Interviewer: The target is formamidopyrimidine-DNA glycosylase from Verrucomicrobiota: MPELAEVEYFRKRWNPGLGRVVRAVRLNPQARVGRGGDVPAMTKALVGAKLLESFAAAKQMAFRFSGKVWIGVHLGMTGRLEAGDADREPTPYDHFKLMMTGGKELAFVDPRQFGRILFWQGEGVPPWWEKIPPAILSPEFTVGVVEVFLRRRARTAIKAVLLMQERFPGIGNWMADEVLWRAGFHPMAKAGSFGPKSVRKLHTTLREVCAEAMEVIGKDWSDPPDSWLFNHRWKDGGRCPRSKRPLVREDVGGRTTCWSPVRQVLGAERR

The starting nanobody, numbered sequentially rather than by an antibody scheme, is: DVQLQASGGGSVQAGGSLRLSCVASQNLSDFNSYGWYRQVPGSQRERVALIREDNVIYAGSVEGRFTISRDNAKNSIYLQMNNLKPEDSAVYYCRARPDKAYWGQGTQVTVSS

The two are predicted to dock like this:
């Protein structure tokens, strides 16, 4: 599933469309990605509109067009953005496409169709964009904000709390594992048990992992360094890149979770 | 160790197509990423296409012309290359990555004007 950094990478795949005008819109009417939207209104608003700007936040993207038109994209599990020339080979999963001037084609490809296309036209920013909480890398994401949220979720395992987009926008399964592994906290530690030093460490580690993920994956999908947990967590039998001891890979709250039992001991969070 | 055997290279005129194959000695489901890279003499290997988990990405120079796929039952990774250009001429390598990268032996692709 695309998380914060993967979404930033894919946002830029539509950059060939910047400054170009939409000539035609193709949406597969049977595809789930456009469900709940007004396809005729979206098509009418988009044809003749110029792509002005794009944004990524959390696990979502927004594309601003002339005429106060906005398209939102959520990649879901398997979604990706592509751009091509007029001779681009179509895929069976090209569920939404913008045919642009200059022979450019912008495609949303989603084999499993868990993604979503959103449409909005109006003043300001779309409601579905405006409600996205402050980014983890923003100044508004303070230690105090984290502390208050952990208290409100006091009886919930920290792994599940980090996946809550309400407070930790863009953190998904692999990033949550990476954060907990670097910070040295057990994924089943209760959020209410985190002491002041541990809240500060969690906050710092969240920002570090997000910043590094954006630089490595968000920039150009480079291989993460072997020093990250990332390369070792995808299947059973992995070894911790720091301790060299076996990793545990189990289901925690319905999510496959990977951690180092040597480094991530229950109770460490109480400091 | 993982063994990777790449094949399917050859010579083709510009605008033509080729399909590369890479067979792994172990189940592909045991690894987190698979890809194709290419190299011309005197240059670094460049990434052409990658599958990491369920995410597929392409180099901008091949996007829309090349398609990576896999068949877990055959332990195989494929690269369908359409509308080939002379600048696509290179040695193509398959790669699989669990905790470290494993490389196949190259297969030459030559595209003539």

Designer: Every structure and outcome here reflects how a prediction model sees the interface, and none is a laboratory measurement.

Interviewer: With the starting nanobody as the reference, what does Y58->P + R97->N + P98->L do?

Designer: Predicted affinity decreases sharply. In the binder's CDR3, N97 lacks the charge for arginine's salt bridge to target D226, while position 98 stays peripheral. In CDR2, P58 gains a backbone hydrogen bond to target Y9, but its neighbors N55 and I57 lose packing against target W221 and F10, respectively. Either loop could be responsible.

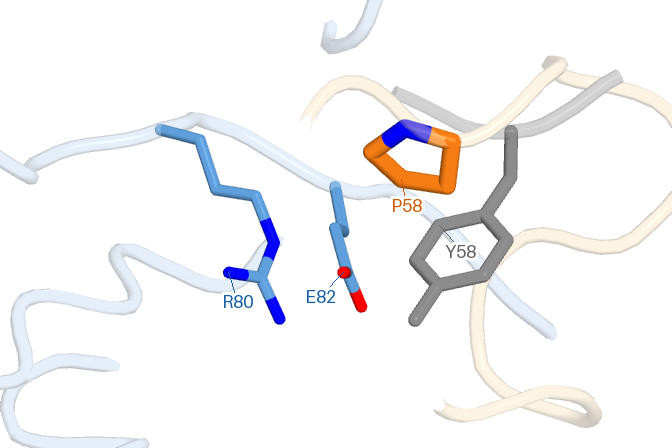
Y58->P is shown near target R80 and E82, with the old side chain gray, the new one orange and target residues blue. Here and below, any dashes link polar atoms that lie close in one sampled model; a bond that most other predictions lack is treated as absent in the text.

Interviewer: What about D30->N + E53->M + I57->V?

Designer: This mutant is predicted to stabilize the complex and becomes the reference. In CDR2, E53 lies against target W234, whereas M53 also reaches W174 and F230; a flexible, nonpolar side chain plausibly suits these aromatics better. N30 in CDR1 settles against target K235, and V57 keeps isoleucine's contacts with target Y9, F10 and W221. The individual contributions cannot be separated.

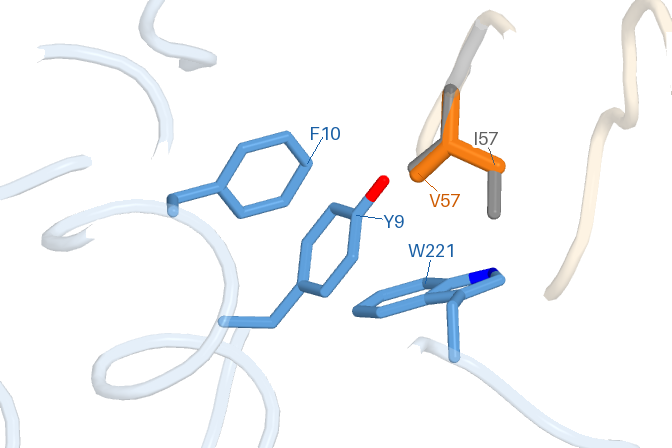
I57->V is shown with target Y9, F10 and W221.

Interviewer: How does L50->P + D99->K fare?

Designer: It is predicted to destabilize the complex severely. Binder L50 in CDR2 only grazes target W221, and D99 in CDR3 sits loosely by target D226, N231 and H232. The mutant cannot be placed reliably, so its contacts are unknown. Proline may distort the backbone leading into CDR2.

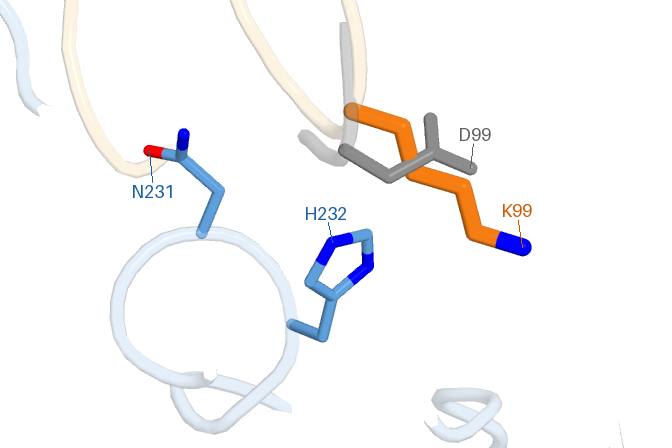
D99->K is shown with target N231 and H232.

Interviewer: And V56->N + R97->N?

Designer: Predicted affinity decreases greatly, and no dependable binding arrangement emerges. In the reference, binder V56 in CDR2 rests against target R80, and R97 forms salt bridges with target D223 and D226. Asparagine offers neither valine's nonpolar surface nor arginine's charge, so both changes could hurt.

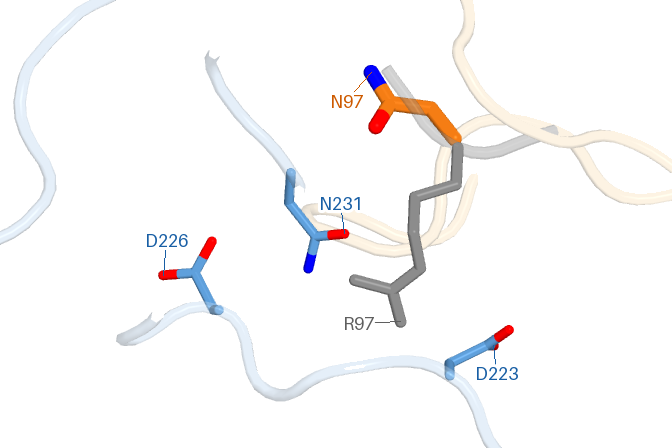
R97->N is shown with target D223, D226 and N231.

Interviewer: What happens with D54->E?

Designer: Predicted affinity is essentially unchanged, so the reference stands. The longer CDR2 side chain turns a glancing contact with target T78 into packing and forms a salt bridge with target R112. The cost of ordering and desolvating glutamate may cancel those gains.

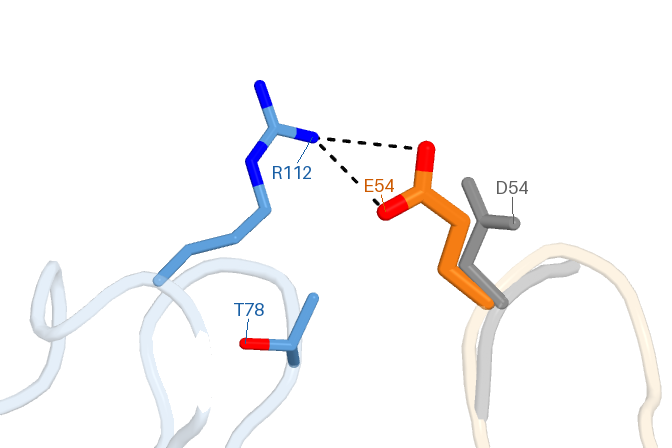
D54->E is shown with target T78 and R112.

Interviewer: What comes of R52->Y + N55->D + Y58->M, all in CDR2?

Designer: They are predicted to destabilize the complex heavily, leaving its geometry uncertain. In the reference, binder R52 lies against target W221 and F230, hydrogen-bonds to the S222 backbone and pairs with D223. Binder N55 also contacts W221, while Y58 is marginal. Removing a positive charge and adding a negative one may suit this acidic region poorly.

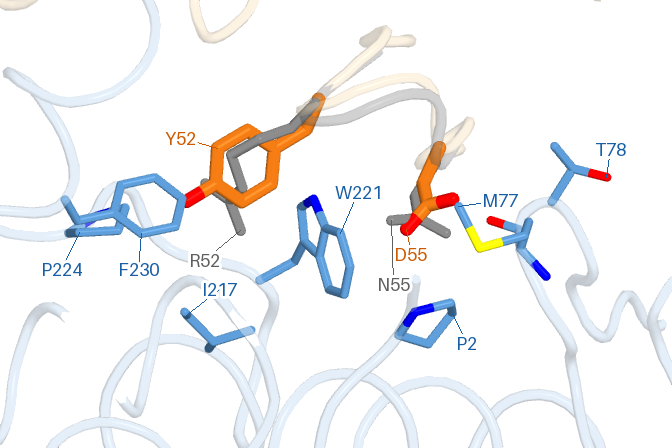
R52->Y + N55->D is laid onto the earlier design's pose, with target P2, M77, T78, I217, W221, P224 and F230.

Interviewer: How about D99->S?

Designer: Predicted affinity increases, making this the reference. Like aspartate, serine only brushes target D226, N231 and H232, though binder N30 gains a hydrogen bond to target K235. The local contacts explain little; relief of charge repulsion near D226 is one possibility.

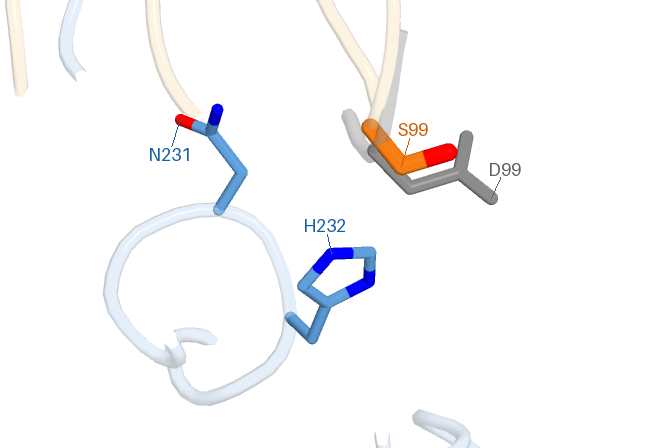
D99->S is shown with target N231 and H232.

Interviewer: What does V56->W + R97->K give?

Designer: A large decrease in predicted affinity. Binder W56 keeps the contact with target R80 and adds P111. K97 retains the salt bridges to target D223 and D226 but loses packing on D223. Elsewhere, binder N55 shifts from target W221 toward F10 and G79. The bulky tryptophan may displace CDR2, although this pair does not isolate it.

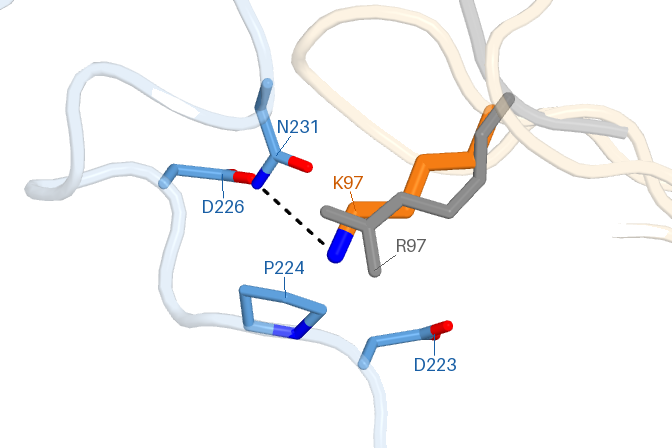
R97->K is shown with target D223, P224, D226 and N231.

Interviewer: And R95->L + P98->H + S99->K in CDR3?

Designer: The combination is predicted to destabilize the complex strongly, with no trustworthy placement of the binder. Leucine cannot reproduce the salt bridge from R95 to target D223, a plausible cause. Binder positions 98 and 99 make only faint contacts in the reference, but larger residues there could also interfere.

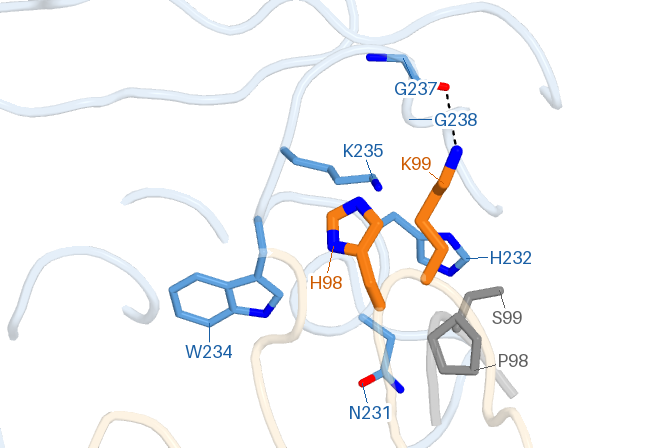
P98->H + S99->K is shown with target N231, H232, W234, K235, G237 and G238.

Interviewer: What is the effect of V56->A?

Designer: Predicted affinity decreases, so valine stays. Alanine hardly reaches target R80, against which valine packs, and binder N30 loses its hydrogen bond to target K235. Added packing by binder M53 and N55 apparently fails to compensate. Valine's size and shape may fit this spot particularly well.

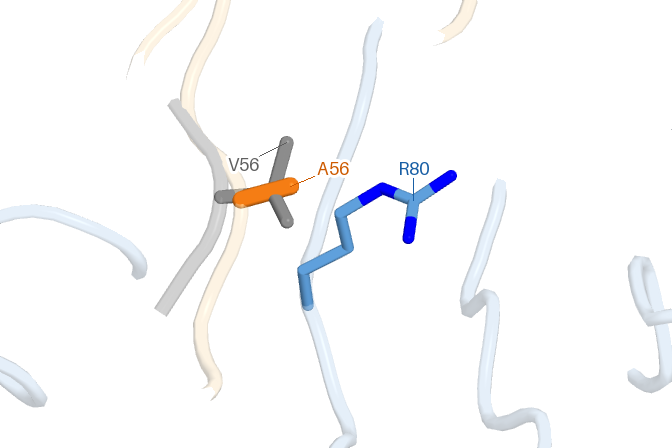
V56->A is shown with target R80.

Interviewer: How does N30->K + D54->A + V57->A compare?

Designer: Predicted affinity decreases steeply. Binder A57 still meets target Y9 and W221 but loses F10. K30 gives up the hydrogen bond to target K235 and brings a like charge near it, while position 54 remains marginal. Thinner aromatic packing and the lost bond may both matter.

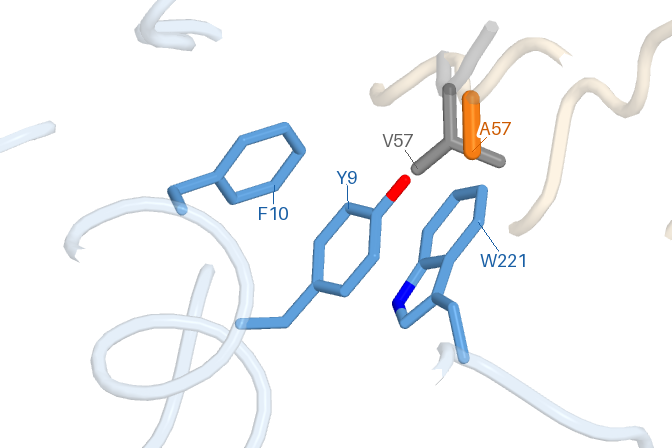
V57->A is shown with target Y9, F10 and W221.

Interviewer: What about N32->V + P98->W + S99->Y?

Designer: This mutant is predicted to destabilize the complex greatly. V32 in CDR1 preserves packing against target W234. At previously loose positions, binder W98 hydrogen-bonds to the target N231 backbone and contacts K235, G237 and G238, while Y99 meets target H232. Binder N30 loses its bond to K235, and R52 its contact with target P224. These contacts do not readily explain so large a drop.

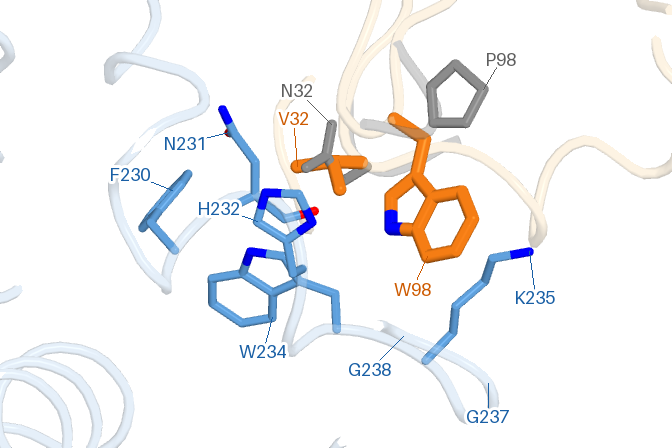
N32->V + P98->W is shown with target F230, N231, H232, W234, K235, G237 and G238.

Interviewer: And S29->L + F31->L + R97->F?

Designer: Predicted affinity decreases drastically, and the binder finds no convincing orientation. In the reference, CDR1 residues S29 and F31 only skim target W234. Phenylalanine at 97 cannot form arginine's salt bridges with target D223 and D226, a likely cost, though the CDR1 substitutions might also alter that loop's shape.

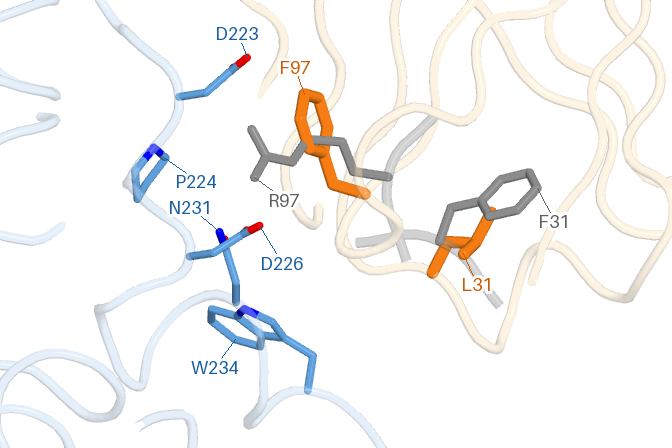
F31->L + R97->F is shown with target D223, P224, D226, N231 and W234.

Interviewer: What happens with Y34->I + N55->L + P98->G?

Designer: Together they are predicted to stabilize the complex, and all enter the reference. Binder L55 keeps asparagine's contacts with target P2 and W221 and adds E6 and T78, perhaps filling that space better. Position 34 in CDR1 has no persistent target contact before or after, and G98 stays peripheral. Either could still contribute through loop shape.

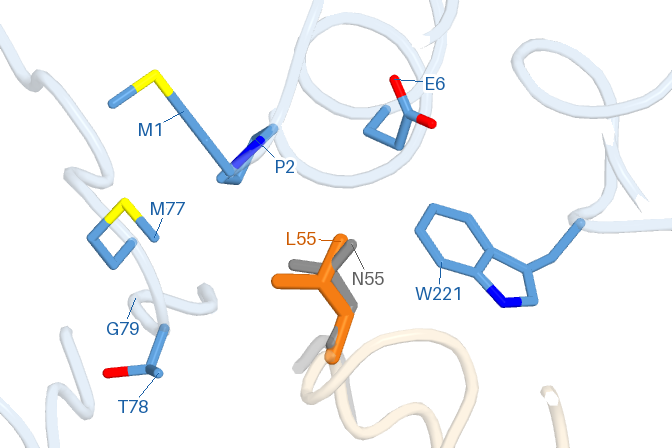
N55->L is shown with target M1, P2, E6, M77, T78, G79 and W221.

Interviewer: How does N32->A + R97->K fare?

Designer: Predicted affinity increases, and this mutant becomes the reference. Binder A32 trades a hydrogen bond to target N231 for packing against F230, while keeping W234. K97 pairs with target D226 but lets go of D223. Binder S99 now hydrogen-bonds to target H232 and the N231 backbone, suggesting a closer fit. Lysine is thus tolerated here, which casts suspicion on tryptophan in V56->W + R97->K.

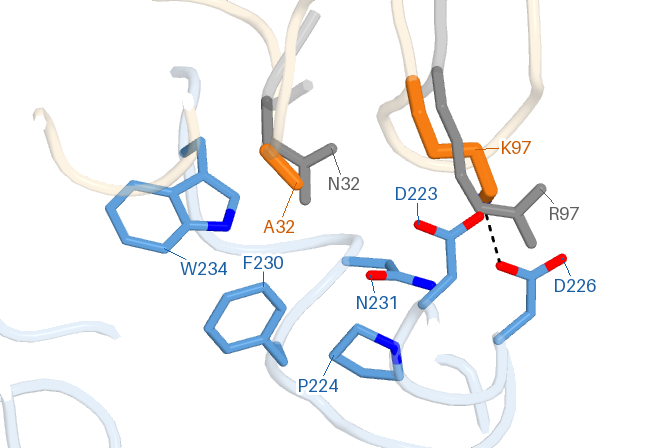
N32->A + R97->K is shown with target D223, P224, D226, F230, N231 and W234.

Interviewer: What does D54->R + L55->G + V56->I do?

Designer: It is predicted to destabilize the complex and is not kept. Binder G55 loses leucine's packing against target P2, E6, T78 and W221, and I56 has a looser contact with target R80 than valine does. R54 reaches target M77 but puts a positive charge near target R112. Any of these could contribute.

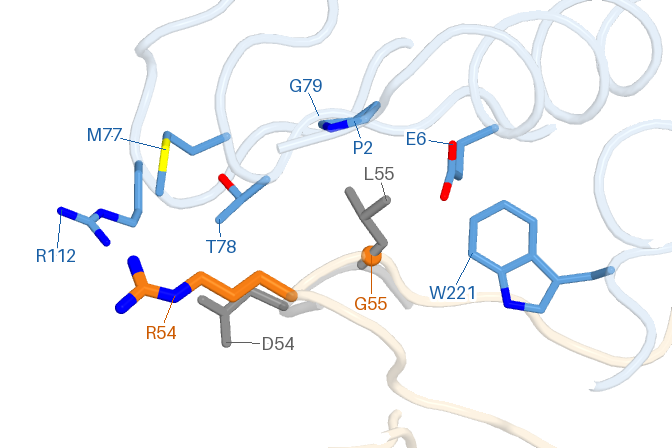
D54->R + L55->G is shown with target P2, E6, M77, T78, G79, R112 and W221.

Interviewer: Which design is best overall?

Designer: The one carrying D30->N + N32->A + Y34->I + E53->M + N55->L + I57->V + R97->K + P98->G + D99->S. Its predicted affinity is far above the starting nanobody's, and its interface is modelled with confidence. Its sequence is: DVQLQASGGGSVQAGGSLRLSCVASQNLSNFASIGWYRQVPGSQRERVALIRMDLVVYAGSVEGRFTISRDNAKNSIYLQMNNLKPEDSAVYYCRAKGSKAYWGQGTQVTVSS

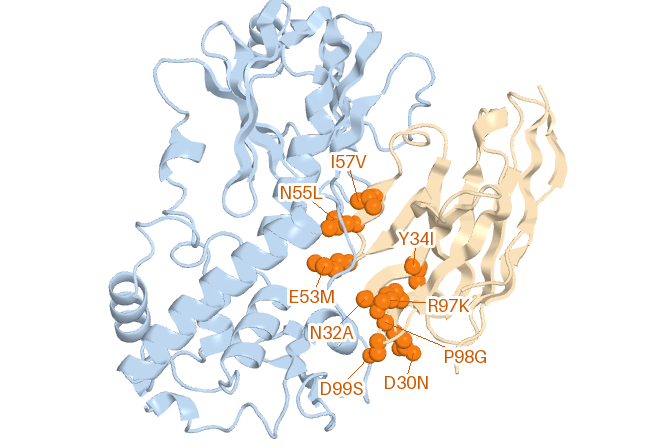
The whole final complex is shown with the target pale blue, the binder pale orange and side chains that differ from the start as orange spheres.

Interviewer: What does this target want from a binder?

Designer: The predictions favor nonpolar side chains of modest size against the target's aromatics: binder A32 and M53 on F230 and W234, L55 on W221, and V57 on Y9, F10 and W221. Valine is preferred at binder position 56, beside target R80.

They also favor positive charge facing target D223 and D226, supplied by binder R52, R95 and lysine or arginine at 97. Small, neutral polar residues suit the edge, with binder S99 by target N231 and H232, and N30 by target K235. Framework R47 hydrogen-bonds to the backbone of target D220 and W221, though no mutant tests its importance.

The predictions argue against removing those positive charges, shrinking binder positions 55 to 57, enlarging 56, 98 or 99, or putting proline in CDR2. Apart from V56->A, these warnings rest on combined substitutions and are less certain. Extra contacts alone do not ensure higher predicted affinity.